Biochemist: The target is an Actinomycetaceae protein containing the N-terminal domain of the ATP synthase F1 delta/epsilon subunit. Its sequence is: MALQVSIVSRQAELFRGEATHVAIPTVTGSLGILPGRQPLLAAMQAGTVDLTLVGGGTRSIDVDEGFASVDEDEVTIVVDRQIGDQSE

The starting binder is a nanobody, numbered sequentially rather than by an antibody scheme: QVQLVESGGGLVQAGGSLRLSCAASGSGISIEIMGWYRQAPGKQRDFLAVISRSGLIDYADSVKGRFTISRDNAKNTAYLQMNSLKVEDTAVYYCAAVDASDPSRLYWGQGTQVTVSS

Backbone model:
């Protein structure tokens, strides 16, 4: 099973691909998302989205504030932005 | 904690429009995210739309172009304008919200029935 992940800012798509795990930064800490999760809507603070990719490997993307929406193994992360410009 | 009250549901003919409202209340609340879901009989609850306090918006593909989410931050109220309604849109529509005190906890309203007749 895999998550279909899209991470977008107001200006650009930051990531699109498949992952087996996604960790998102909330104010209470990192929240992990696995395939088969019930619908979720979470507020994000600035921090790092950590992805474990299908086929192995990892990806980390630094983001500003936003939200994550999970439904039917579709993970959509929408952020205000600022982060990608800093090469984190 | 957070209480959500939906309104605006009802019976409408196919092709028609409805506007749903969801008012959030509670002591010391600061609503970061408000969204709409729906559930038809015998089906899983489906995501429809979400809006952040700063105006970031996302829609499910199935309703993009027909539904519009908005919010009034001063009133802690979200709206869902539903146009070009189809019989397939018949469902109980639920408001959901995330409060700043626990940004991963999702609060739910009791739901409002929308019935679209052909």
């Amino acid at each position: 099973m895999a998550l279909q992940v899209s991470i977008v800012s107001r200006q650009a798509e930051l990531f699109r691909g498949e992952a087996t795990h996604v960790a998102i930064p909330t104010v209470t800490g990192s929240l992990g998302i696995l395939p088969g999760r019930q619908p979720l809507l979470a507020a994000m603070q600035a921090g790092t989205v950590d992805l474990t990719l299908v086929g192995g490997g990892t990806r980390s993307i630094d983001v500003d504030e936003g939200f994550a929406s999970v439904d039917e193994d579709e993970v959509t992360i929408v952020v205000d932005r600022q982060i990608g410009d800093q090469s984190e | 904690q957070v209480q959500l009250v939906e309104s605006g549901g009802g019976l409408v003919q196919a092709g028609g429009s409805l506007r749903l409202s969801c008012a959030a209340s509670g002591s010391g609340i600061s609503i970061e995210i408000m969204g709409w879901y729906r559930q038809a009989p015998g089906k899983q609850r489906d995501f429809l739309a979400v809006i952040s306090r700063s105006g970031l918006i996302d829609y499910a593909d199935s309703v993009k172009g027909r539904f519009t989410i908005s919010r009034d931050n001063a009133k802690n109220t979200a709206y869902l304008q539903m146009n070009s309604l189809k019989v397939e849109d018949t469902a109980v529509y639920y408001c959901a919200a995330v409060d700043a005190s626990d940004p991963s906890r999702l609060y739910w309203g009791q739901g409002t029935q929308v019935t679209v007749s052909s």

What is the site like?

Structural biologist: It is largely a hydrophobic stretch of the target's strands, including Leu40, Leu41, Ala42, Ala43, Phe67 and Val78. Adjoining loops bring Thr26, Val27, Thr28 and the charged Arg10, Glu65 and Asp80. Every structure and binding outcome here is computed, not measured.

Biochemist: Do Ser54 to Gly and Asp58 to Gly in the binder's CDR2, with Pro103 to Ile in CDR3, weaken the interaction?

Structural biologist: Yes, the predicted interaction weakens against the incumbent, meaning the best design so far. All three swaps could make the loops floppier, but neither design has a reliable pose to check that against.

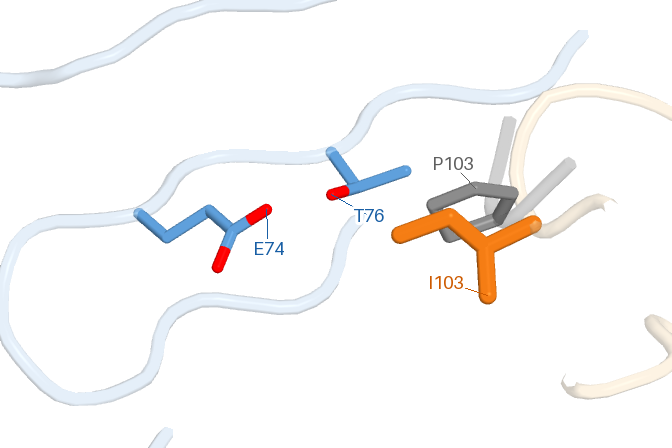
Binder Pro103 to Ile near target Glu74 and Thr76, designs overlaid, with the old side chain gray, the new one orange and target residues blue. These views use one predicted model apiece and draw its polar contacts as dashes; the text follows the consensus of the predictions, so the two can differ.

Biochemist: Does Ser52 to Ala in CDR2 reduce affinity?

Structural biologist: Yes, it reduces the predicted affinity. A hydroxyl disappears, though with the binder's placement unsettled I can't name a lost partner.

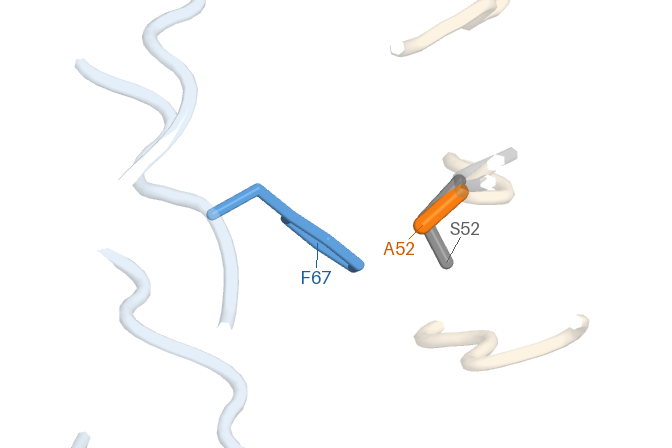
Binder Ser52 to Ala beside target Phe67.

Biochemist: How would Val50 to Phe in CDR2, plus Pro103 to Met, change the interaction?

Structural biologist: They would be expected to weaken it. Both add hydrophobic bulk, yet the variant still finds no convincing position.

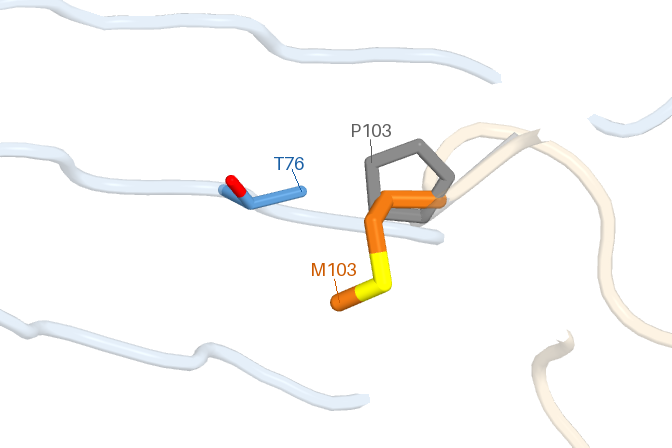
Binder Pro103 to Met near target Thr76, designs overlaid.

Biochemist: If Leu56 to Arg were made in CDR2, would binding suffer?

Structural biologist: Yes, modelled binding would suffer. This position may prefer a hydrophobic side chain to a charge, but the poses are too uncertain to show why.

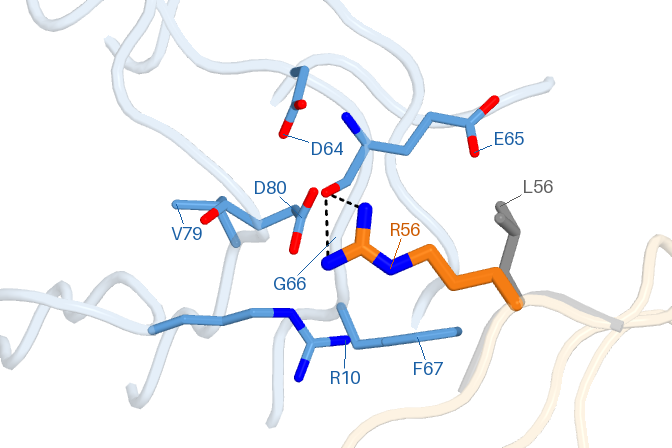
Binder Leu56 to Arg near target Arg10, Glu65, Phe67 and Asp80, designs overlaid.

Biochemist: Is the variant with Leu56 to Asn and, in CDR3, Val98 to Arg going to bind worse?

Structural biologist: Yes, worse by prediction. Two greasy side chains turn polar together, and no trustworthy contacts separate their effects.

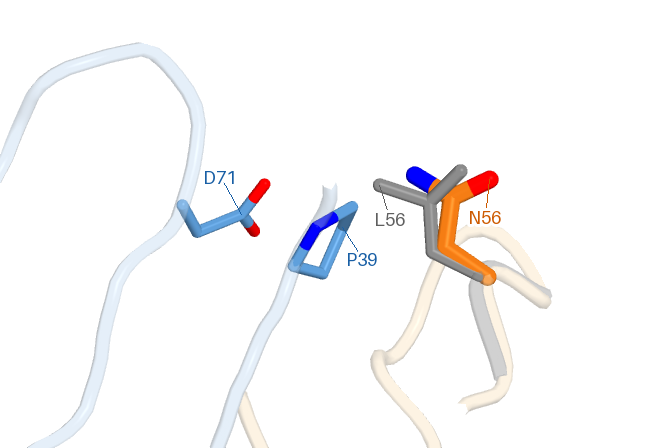
Binder Leu56 to Asn near target Pro39 and Asp71, designs overlaid.

Biochemist: Relative to the incumbent, is Val98 to Ile with Pro103 to Tyr tighter or looser?

Structural biologist: Looser, as computed. CDR3 gains bulk and loses proline's backbone restraint, but the docking stays doubtful and either swap could be responsible.

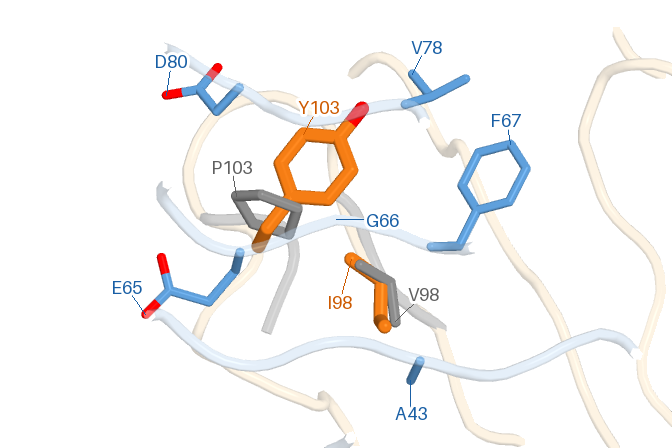
Binder Pro103 to Tyr and Val98 to Ile near target Ala43, Phe67 and Val78, designs overlaid.

Biochemist: Do Ser30 to Asn in CDR1 and Asp58 to Ser weaken the interaction?

Structural biologist: Yes, they weaken it in the model, again without a dependable pose. Removing the charge at binder position 58 is not enough in this pairing.

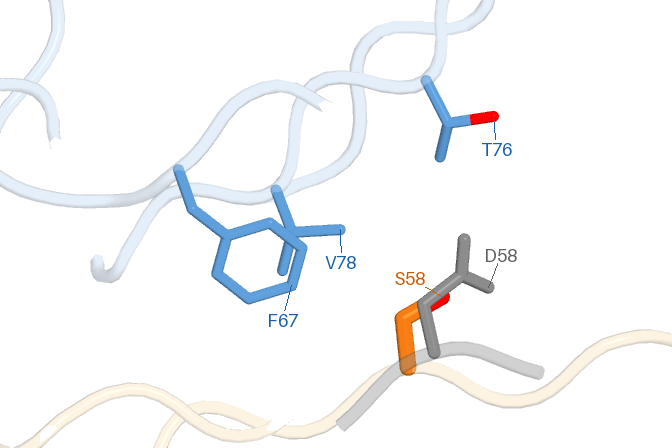
Binder Asp58 to Ser beside target Phe67, Thr76 and Val78.

Biochemist: Do Ile57 to Trp in CDR2 and Val98 to Phe reduce affinity?

Structural biologist: Yes, predicted affinity falls. Large rings may be awkward replacements for compact, branched side chains, though no credible interface confirms that.

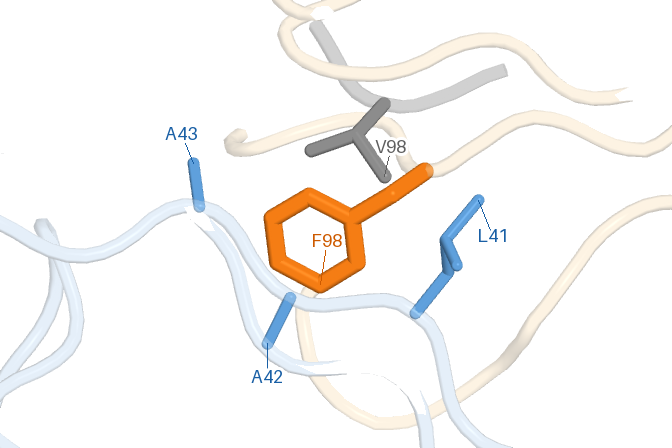
Binder Val98 to Phe beside target Leu41, Ala42 and Ala43.

Biochemist: How would Gly55 to Pro and Leu56 to Ile, neighbors in CDR2, change the interaction?

Structural biologist: They would weaken it, according to the prediction. Proline forbids many backbone shapes that glycine allows, but with the placement unresolved, loop strain is only a guess.

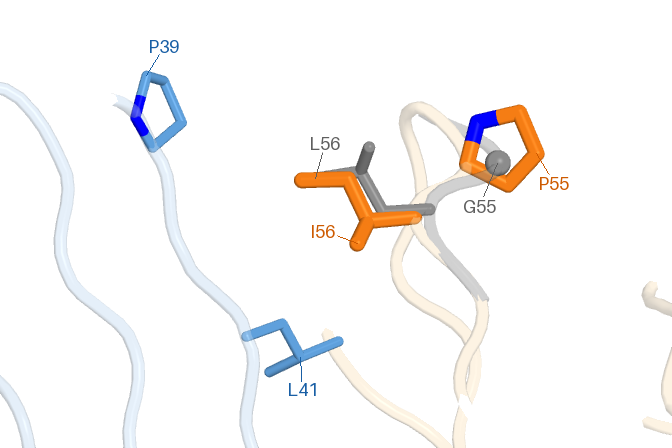
Binder Leu56 to Ile and Gly55 to Pro near target Pro39 and Leu41, designs overlaid.

Biochemist: If Asp58 to Leu were made with Ala100 to Arg in CDR3, would binding suffer?

Structural biologist: No, predicted binding would improve greatly, and both swaps enter the new incumbent. A well-defined pose now appears, with binder Leu58 resting against target Phe67 and Thr76, while binder Arg100 only grazes target Val27. Leucine can cover an aromatic ring without the cost of stripping water from a carboxylate, so I suspect it matters more, although neither swap is tested alone.

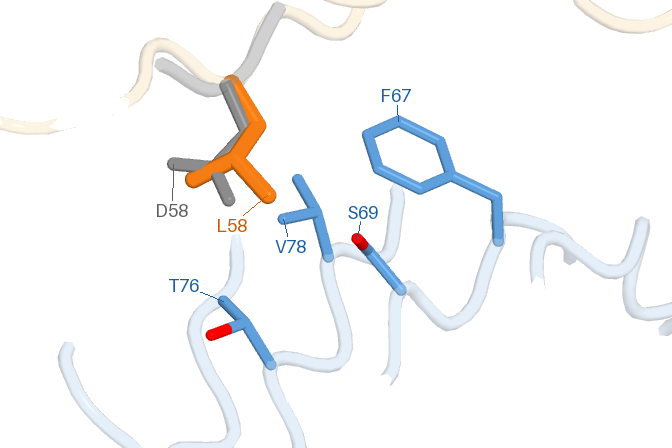
Binder Asp58 to Leu beside target Phe67, Ser69, Thr76 and Val78.

Biochemist: Is the variant with Ile33 to Arg in CDR1 going to bind worse?

Structural biologist: Yes, far worse in the prediction. Binder Ile33 nestles against target Leu41, Ala43 and Phe67, whereas arginine leaves no reliable pose. Burying a long, charged side chain in that nonpolar patch is probably too costly.

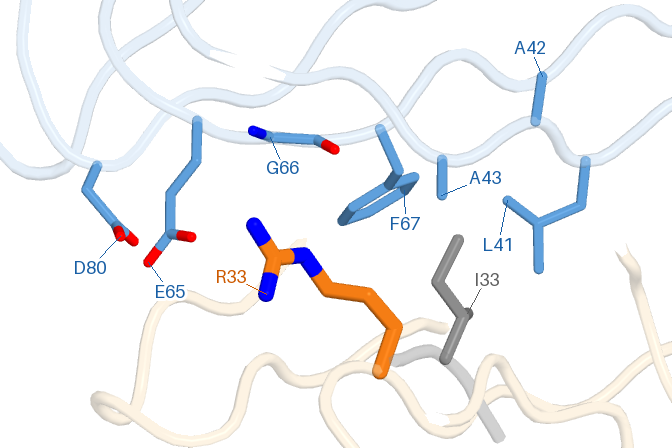
Binder Ile33 to Arg beside target Leu41, Ala43, Glu65 and Phe67.

Biochemist: Against the incumbent, is Glu32 to Ser in CDR1 with Gly55 to His tighter or looser?

Structural biologist: Much looser, as modelled. In the incumbent, Glu32 leans on target Ala43 and Gly55 brushes target Arg10. The variant sits differently, and neither replacement keeps a consistent contact. Either swap might drive that shift.

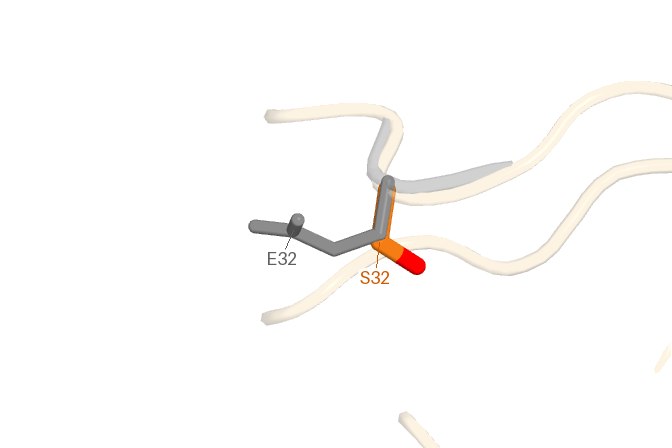
Binder Glu32 to Ser, designs overlaid, with no target residue near enough to draw.

Biochemist: Do Leu58 to Pro and, in CDR3, Ser104 to Thr weaken the interaction?

Structural biologist: Yes, the predicted interaction weakens sharply, and the pose becomes uncertain. The incumbent's Leu58 covers target Phe67 and Thr76, while its Ser104 only skims target Leu31, Leu40, Leu41 and Ala42. Proline plausibly sacrifices leucine's reach and distorts the backbone, though its effect isn't isolated.

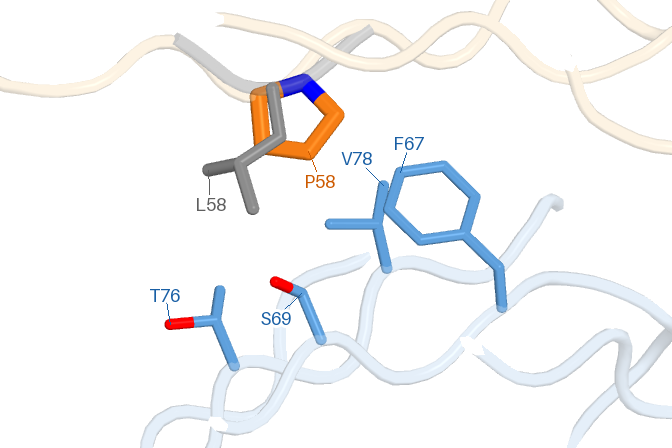
Binder Leu58 to Pro near target Phe67, Ser69, Thr76 and Val78, designs overlaid.

Biochemist: Does Gly55 to Asp reduce affinity?

Structural biologist: No, it leaves predicted affinity about as it is, and the incumbent stays. Like glycine, aspartate makes only glancing contact with target Arg10. Nearby opposite charges need not help, perhaps because water still surrounds them.

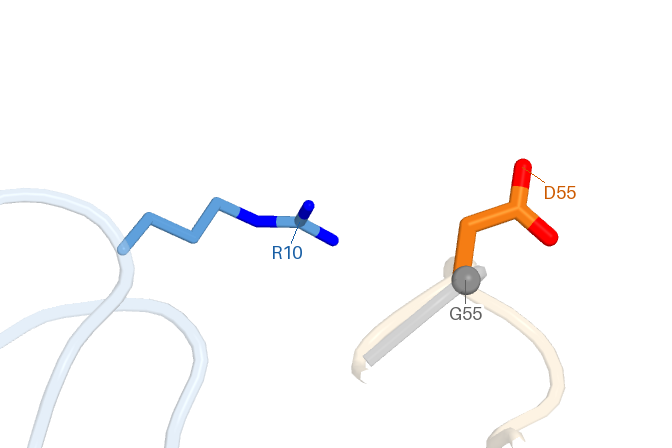
Binder Gly55 to Asp beside target Arg10.

Biochemist: How would Val98 to Leu change the interaction?

Structural biologist: It would be expected to weaken it severely. Binder Val98 presses on target Leu41, but with leucine the binder has no dependable placement. Both are hydrophobic, so shape is the likely issue: valine branches at the beta carbon, next to the backbone, and leucine one carbon farther out.

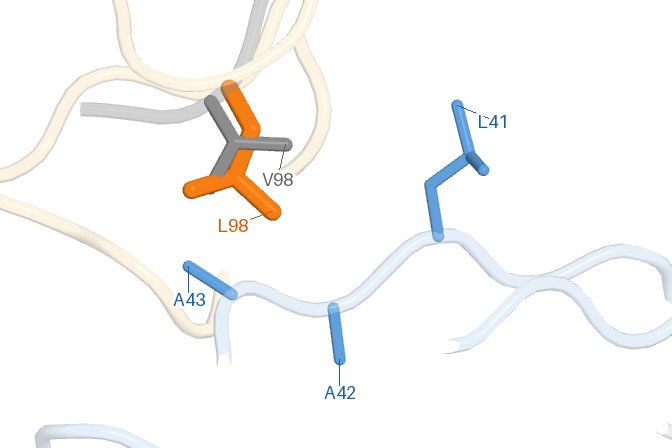
Binder Val98 to Leu beside target Leu41, Ala42 and Ala43.

Biochemist: If Val98 to Ile, Asp102 to Ser and Ser104 to Thr were made together in CDR3, would binding suffer?

Structural biologist: No, computed binding would improve, so all three carry forward. Binder Ile98 retains beta branching and its contact with target Leu41, and also reaches target Ala42. Binder Thr104, with an extra methyl, settles against target Leu40 where serine only skims. Binder position 102 has no lasting contact either way, and binder Ile33 loses its packing with target Leu41.

Closer CDR3 packing may explain the gain, but no single swap earns the credit. Ile98 also appears in the earlier losing variant with Tyr103, so its company seems to matter.

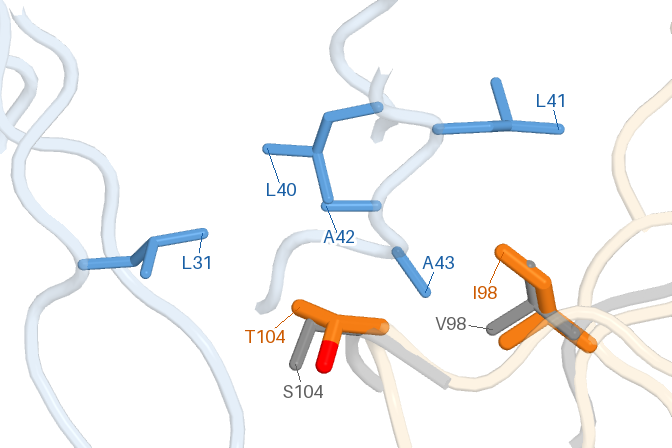
Binder Ser104 to Thr and Val98 to Ile beside target Leu40, Leu41 and Ala42.

Biochemist: Is the Ile33 to Leu variant going to bind worse?

Structural biologist: No, better by prediction, and it becomes the incumbent. Binder Leu33 keeps isoleucine's contacts with target Ala43 and Phe67 and recovers target Leu41. Meanwhile, target Ala42 trades binder Ile98 for binder Thr104 as its partner. Leucine's more distant branch seems to span this patch better, although the same residue fares badly at binder position 98.

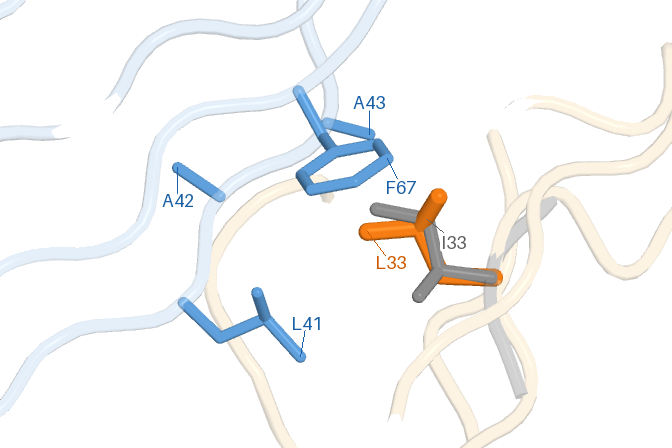
Binder Ile33 to Leu beside target Leu41, Ala42, Ala43 and Phe67.

Biochemist: Relative to the incumbent, is Leu33 to Met with Ser54 to Thr and Leu56 to Phe tighter or looser?

Structural biologist: Far looser in the model, with no trustworthy pose. The incumbent's Leu33 fits against target Leu41, Ala43 and Phe67, and its Ser54 hydrogen-bonds to target Arg10. Its Leu56 lies among target Arg10, Phe67, Val78, Val79 and Asp80. Methionine's flexibility, threonine's methyl or phenylalanine's bulk could each upset that fit, and I can't tell which does.

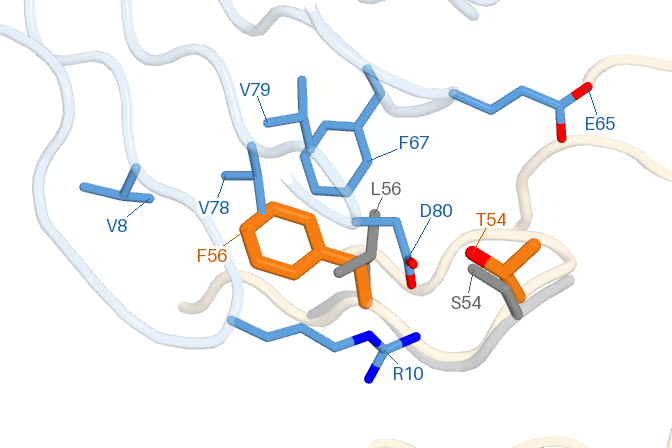
Binder Leu56 to Phe and Ser54 to Thr near target Arg10, Phe67, Val78 and Asp80, designs overlaid.

Biochemist: Which design is best overall?

Structural biologist: The one carrying Ile33 to Leu, Asp58 to Leu, Val98 to Ile, Ala100 to Arg, Asp102 to Ser and Ser104 to Thr. It is predicted to bind far better than the start, with a confidently modelled interface: QVQLVESGGGLVQAGGSLRLSCAASGSGISIELMGWYRQAPGKQRDFLAVISRSGLILYADSVKGRFTISRDNAKNTAYLQMNSLKVEDTAVYYCAAIDRSSPTRLYWGQGTQVTVSS

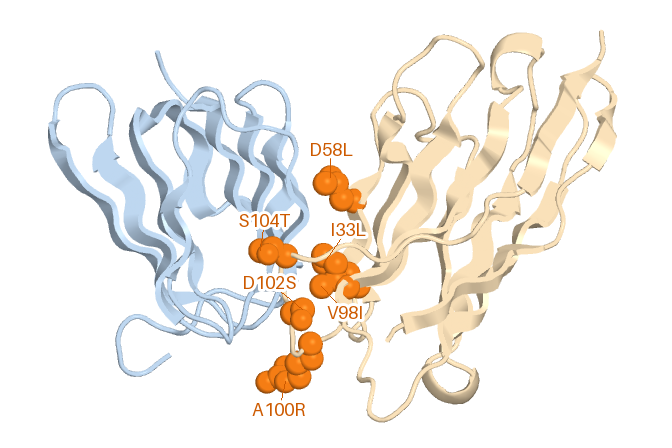
The whole final complex, with the target pale blue, the binder pale orange and side chains that differ from the start as orange spheres.

Biochemist: So what does this target want from a binder?

Structural biologist: The predictions favor closely fitted aliphatic side chains over target Leu41 and Phe67. Binder Leu33 and Val50 touch both, binder Leu56 and Leu58 gather around the phenylalanine, and binder Ile98 meets the leucine. Shape appears to count, with leucine preferred at binder position 33 and beta-branched valine or isoleucine at 98.

Around that core, the favored design uses a small polar Ser54 to hydrogen-bond with target Arg10, and Thr104 to cover target Leu40 and Ala42. Its Pro103 lies against target Thr26, Val27 and Thr28 and forms a main-chain hydrogen bond with target Ala43. Its Glu32 sits near target Glu65, a possible repulsion that no variant tests alone.

The predictions argue against arginine at binder positions 33 or 56, leucine at 98 and, more tentatively, alanine at 52. Proline at 58, an aromatic at 56 and replacements for Pro103 also deserve caution, though they appear only alongside other swaps.